Scientist: The target is a DUF6888 domain-containing protein from Cyanophyceae: MRLKSVSVVKIKTGMPTTEQLQSLYRVSYQLTYTMLQPIHLICIDNRTKNLYILAGYEEELEFQIKPNGEVI

The starting antibody Fv, numbered sequentially along each chain, is: VH: EVQLVESGGGLVQPGGSLRLSCAASGFDFDYSRMHWVRQAPGKGLEWVASISSYSGITSYADSVKGRFTISADTSKNTAYLQMNSLRAEDTAVYYCARSYNIGDSGDILTQLVLPYWGQGTLVTVSS VL: DIQMTQSPSSLSASVGDRVTITCRASQSINGFLAWYQQKPGKAPKLLIYSASNLQSGVPSRFSGSRSGTDFTLTISSLQPEDFATYYCQQNFRAPLTFGQGTKVEIK

The structures and binding outcomes are all predictions, with no measurements behind them.

Does heavy-chain S52A with light-chain R93H improve binding?

Colleague: No, it is a predicted regression. Heavy-chain A52 still touches target E62 but lacks the hydroxyl that hydrogen-bonded to it, and heavy-chain R33 loses its salt bridge to the same glutamate. Light-chain H93 stays against target Y57 but gives up the salt bridge to E58. Leaving these acids with fewer partners probably explains the decline.

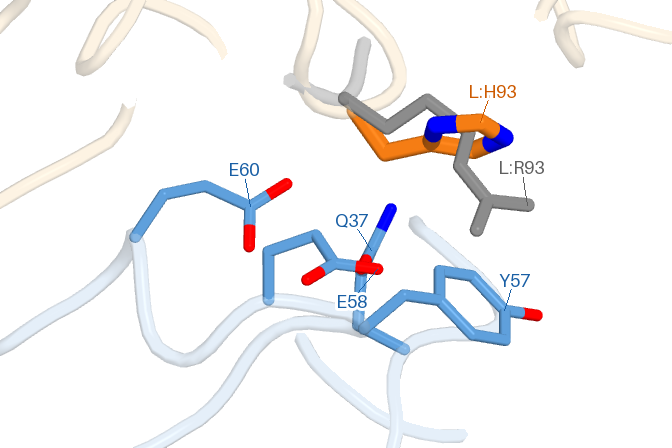
Light-chain R93H near target Y57 and E58, with the old side chain gray, the new one orange and target residues blue. The close-ups each come from a single predicted structure, whose polar contacts are dashed; some don't hold up in repeat predictions, and the text doesn't count them.

Scientist: Could heavy-chain Y31N/R33K/S52N with light-chain A94E boost binding?

Colleague: No, predicted binding stays about level, so the starting design stands. Heavy-chain K33 keeps a hydrogen bond to the target E60 backbone but loses arginine's salt bridge to E62. Heavy-chain N52 preserves the hydrogen bond to target E62, while heavy-chain N31 trades packing on target Q64 for a hydrogen bond. Light-chain E94 shifts its packing from target E58 to E60. Gains and losses may cancel.

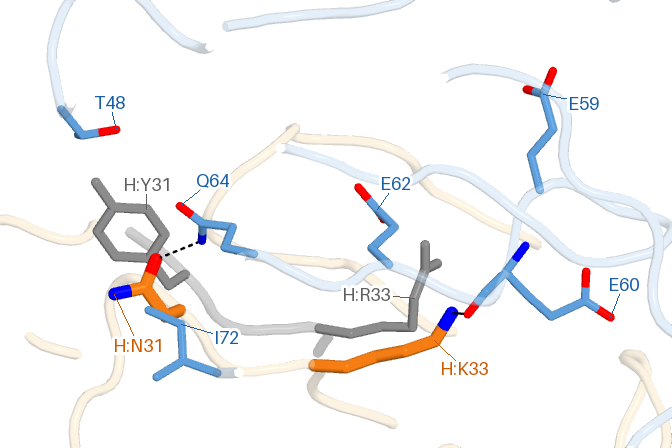
Heavy-chain Y31N/R33K with target E59, E60, E62 and Q64.

Scientist: Does heavy-chain G103S with light-chain N30V sacrifice binding strength?

Colleague: No, computed strength improves, making this the best design so far. Light-chain N30 hydrogen-bonds to the backbone of target T34, whereas valine rests against target L36. Heavy-chain position 103 only grazes target V71 either way, so the new hydrophobic contact is the likelier cause, though neither substitution is tested alone.

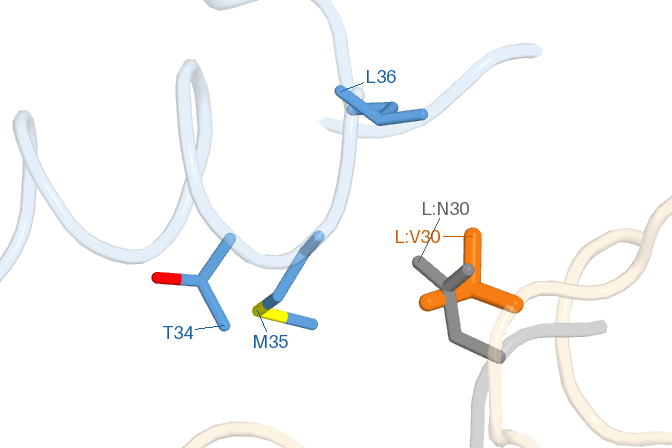
Light-chain N30V with target T34, M35 and L36.

Scientist: Weaker or stronger: that design with heavy-chain G56Y/I57E?

Colleague: Much weaker, by prediction. Heavy-chain I57 lies against target L54 and E59. Glutamate abandons both for target S5 and puts a negative charge near target E62, where repulsion is plausible. Heavy-chain Y56 hardly reaches the target, and new contacts from heavy-chain Y54 to target R47 and T48 apparently cannot compensate.

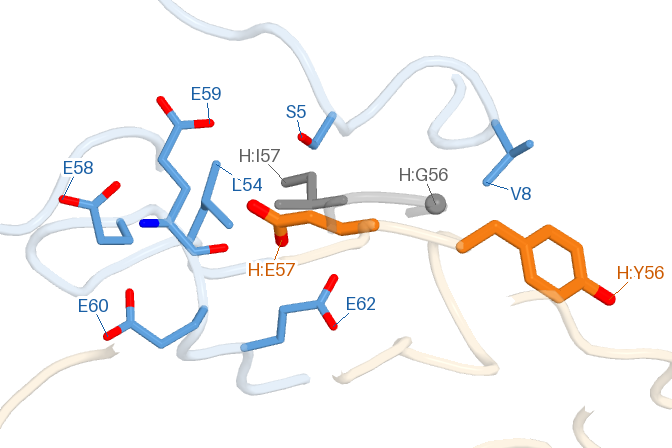
Heavy-chain G56Y/I57E with target S5, L54, E59 and E62.

Scientist: Is heavy-chain G56E/I108S with light-chain V30I/R93I an improvement?

Colleague: No, modelled binding regresses. Heavy-chain I108 nestles against target Q30, L31, M35 and F63, a largely hydrophobic patch that the small, polar serine all but leaves. Light-chain I93 also forfeits the salt bridge to target E58. Light-chain I30 adds contact with target M35, but the losses seem to dominate.

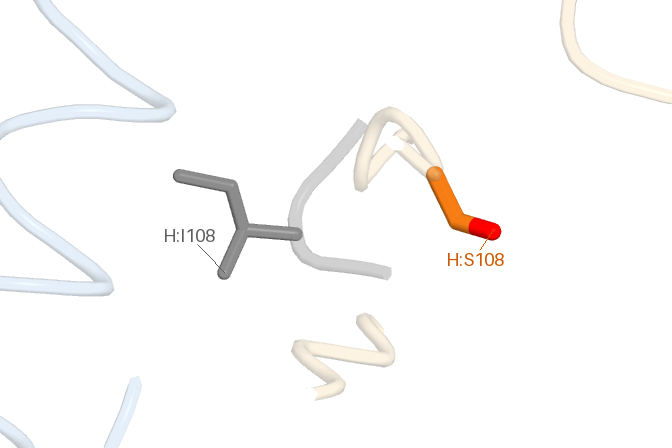
Heavy-chain I108S, with the old binder laid onto the new pose.

Scientist: Could heavy-chain I108P with light-chain F32L boost binding?

Colleague: Yes, a boost is predicted, and both substitutions carry forward. Heavy-chain P108 keeps contact with target Q30 and F63 but releases L31 and M35. Light-chain L32 loses phenylalanine's packing on target M35, while heavy-chain I102 gains target I72. These contacts do not readily explain the gain. Proline may stiffen CDR-H3 in a useful shape.

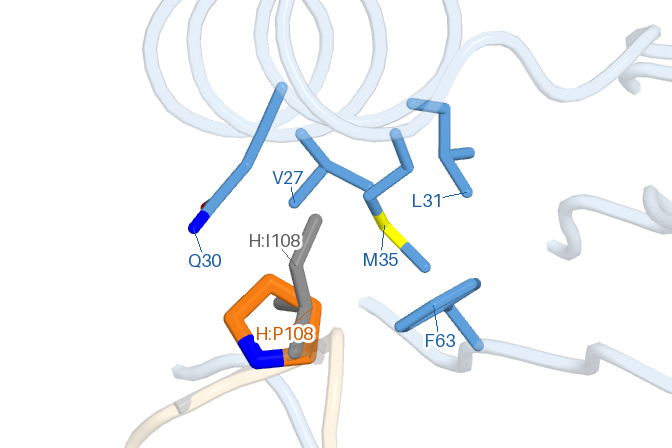
Heavy-chain I108P with target Q30, L31, M35 and F63.

Scientist: Does light-chain F92H/A94S sacrifice binding strength?

Colleague: Yes, predicted strength falls. Light-chain H92 retains its contacts with target Y57 and Q37 and adds a hydrogen bond to Q37. Light-chain S94 adds one to target E60 but loses alanine's packing on E58. Polar groups must shed water to bind, and the new bonds may not repay that cost.

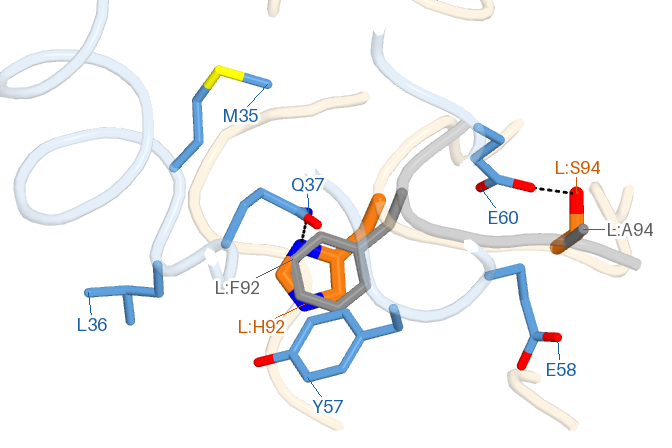
Light-chain F92H/A94S with target Q37, Y57, E58 and E60.

Scientist: Weaker or stronger: the heavy-chain Y31L/Y54V mutant?

Colleague: Weaker, as modelled. Both tyrosines lean on target Q64, and heavy-chain Y54 also contacts target V9 and Y52 and hydrogen-bonds to D45 and Q64. Leucine and valine only skim the surface, suggesting that at least one position needs an aromatic ring's reach.

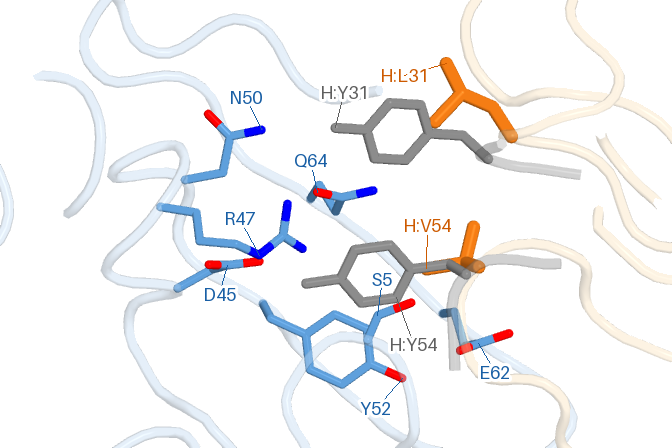
Heavy-chain Y31L/Y54V with target D45, Y52 and Q64.

Scientist: Does heavy-chain I57H with light-chain R93V improve binding?

Colleague: No, the prediction is a regression. Heavy-chain H57 gains a hydrogen bond to the target E58 backbone but loses isoleucine's contacts with target S5, V6 and L54. Light-chain V93 touches target E58 without pairing with its charge, and no longer reaches Y57. Either substitution could be responsible.

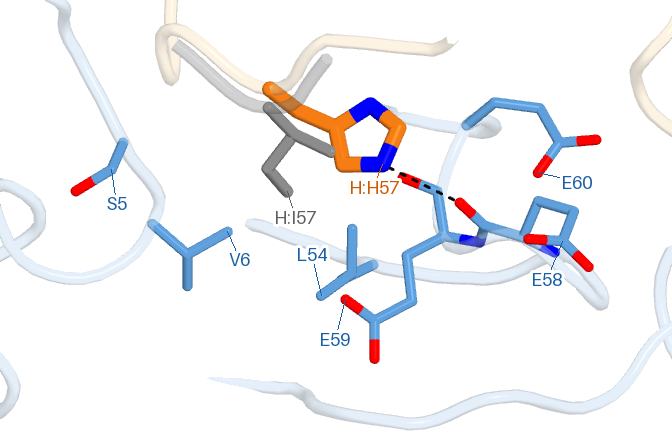
Heavy-chain I57H with target L54, E58, E59 and E60.

Scientist: Could heavy-chain S103D with light-chain A94S boost binding?

Colleague: No, binding is expected to stay about level, and neither is kept. Heavy-chain D103 loses an already marginal contact. Light-chain S94 hydrogen-bonds to target E60 through its side chain instead of its backbone and leaves target E58, while heavy-chain R33 and S50 gain polar contacts with target E60. Serine's apparent tolerance here hints that light-chain F92H drives the earlier decline.

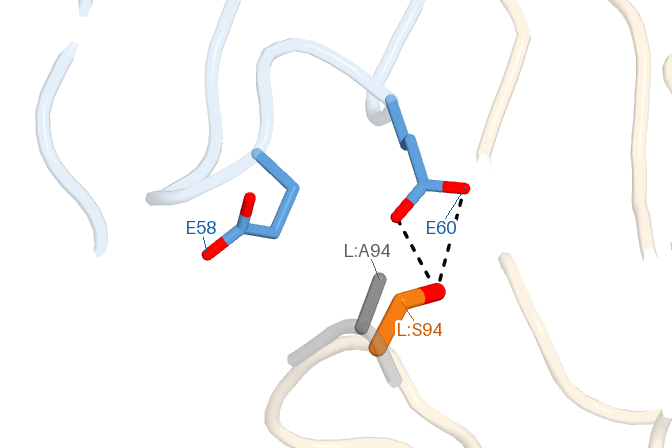
Light-chain A94S with target E58 and E60.

Scientist: Does heavy-chain S55A with light-chain V30L sacrifice binding strength?

Colleague: Yes, the predicted loss is large. Heavy-chain A55 cannot make serine's hydrogen bond to target E62. Nearby, heavy-chain Y54 loses its bond to target Q64, and heavy-chain I57 leaves target E59. Light-chain L30 keeps target L36 and adds M35, so the missing hydroxyl is the stronger suspect.

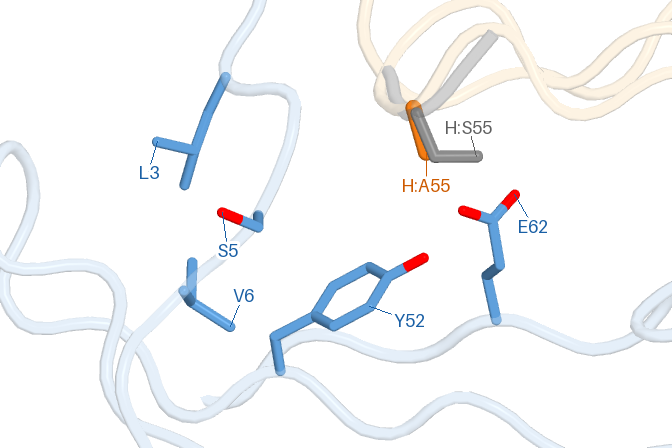
Heavy-chain S55A with target Y52 and E62.

Scientist: Weaker or stronger: the binder with heavy-chain I102T/L109S?

Colleague: Stronger in the predictions, and it becomes the best design so far. Heavy-chain T102 keeps target V71 but loses I72, and heavy-chain S109 keeps target M35 but loses T34. Reduced contact does not explain the gain, though smaller polar residues might suit these CDR-H3 positions if they are partly exposed to water.

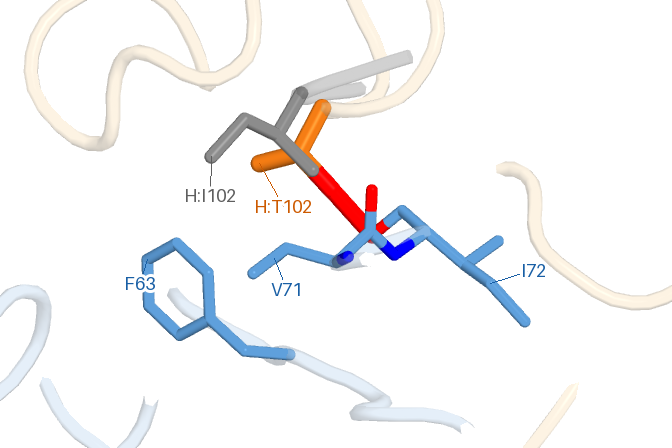
Heavy-chain I102T with target F63, V71 and I72.

Scientist: Does heavy-chain Y54F/I57R represent an improvement?

Colleague: No, predicted binding is about the same, so the pair is set aside. Heavy-chain F54 keeps its ring against target Y52 and Q64 but loses the hydrogen bonds to D45 and Q64. Heavy-chain R57 preserves packing on target L54 and adds a salt bridge to E59, which may offset that loss.

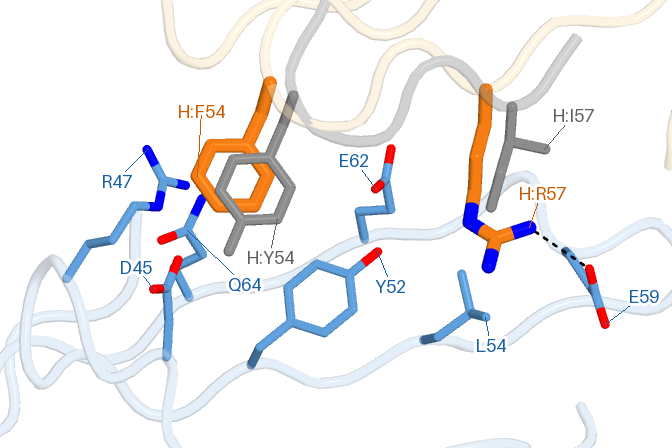
Heavy-chain Y54F/I57R with target D45, Y52, L54, E59 and Q64.

Scientist: Could heavy-chain Y54F/Q111A boost binding?

Colleague: No, computed binding stays roughly level, leaving the best design so far unchanged. Heavy-chain F54 again keeps its packing without the hydrogen bonds. Heavy-chain A111 still touches target F63 but loses glutamine's bond to the E62 backbone. At these positions, packing may matter more than hydrogen bonding.

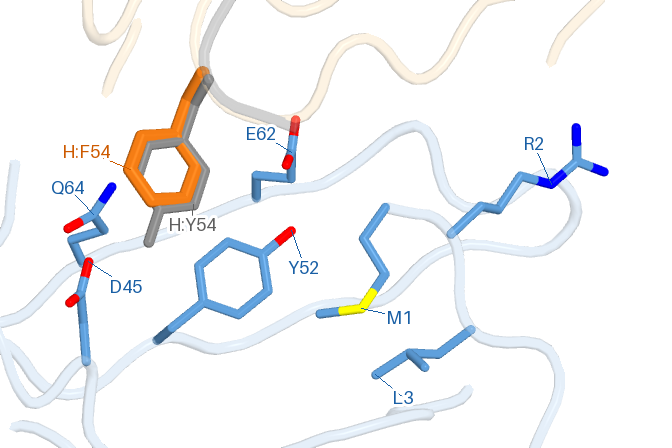
Heavy-chain Y54F with target D45, Y52 and Q64.

Scientist: Does heavy-chain I57R/S105T/P115A with light-chain G31S sacrifice binding strength?

Colleague: No, predicted strength improves, and all four are kept. Heavy-chain R57 again lies on target L54 and pairs with E59, as suits a long side chain with a positive tip. Heavy-chain Y31 gains a hydrogen bond to target N50, while heavy-chain Y54 loses one to target Q64. The other three substituted positions make no consistent target contact but could affect loop shape, so arginine cannot take sole credit.

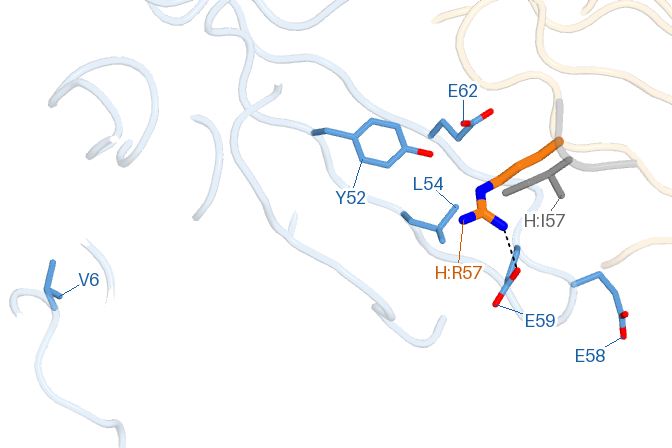
Heavy-chain I57R with target L54, E59 and E62.

Scientist: Which design is best overall?

Colleague: The one with heavy-chain I57R/I102T/G103S/S105T/I108P/L109S/P115A and light-chain N30V/G31S/F32L, predicted to bind far better than the start: VH: EVQLVESGGGLVQPGGSLRLSCAASGFDFDYSRMHWVRQAPGKGLEWVASISSYSGRTSYADSVKGRFTISADTSKNTAYLQMNSLRAEDTAVYYCARSYNTSDTGDPSTQLVLAYWGQGTLVTVSS VL: DIQMTQSPSSLSASVGDRVTITCRASQSIVSLLAWYQQKPGKAPKLLIYSASNLQSGVPSRFSGSRSGTDFTLTISSLQPEDFATYYCQQNFRAPLTFGQGTKVEIK

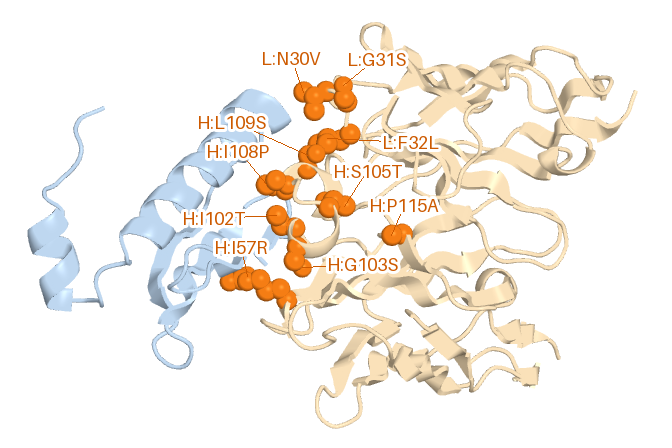
The final complex, with the target pale blue, the binder pale orange and side chains that differ from the start as orange spheres.

Scientist: What does this target want from a binder?

Colleague: The predictions favor hydrogen-bond donors and positive charges facing target E58, E59, E60 and E62. That means serines at heavy-chain 52 and 55, and arginines at heavy-chain 33 and 57 and light-chain 93. They also favor aromatic rings at heavy-chain 31 and 54 around target Q64, and phenylalanine at light-chain 92 against target Y57. Compact nonpolar residues suit the hydrophobic surface, with light-chain V30 on target M35 and L36, and heavy-chain P108 on target F63.

Because the substitutions come in groups, each preference is an inference. The changes to avoid appear to be an acid at heavy-chain 57, loss of the serine hydroxyls facing target E62, loss of the salt bridge to target E58, and aliphatic replacements for both heavy-chain tyrosines at 31 and 54.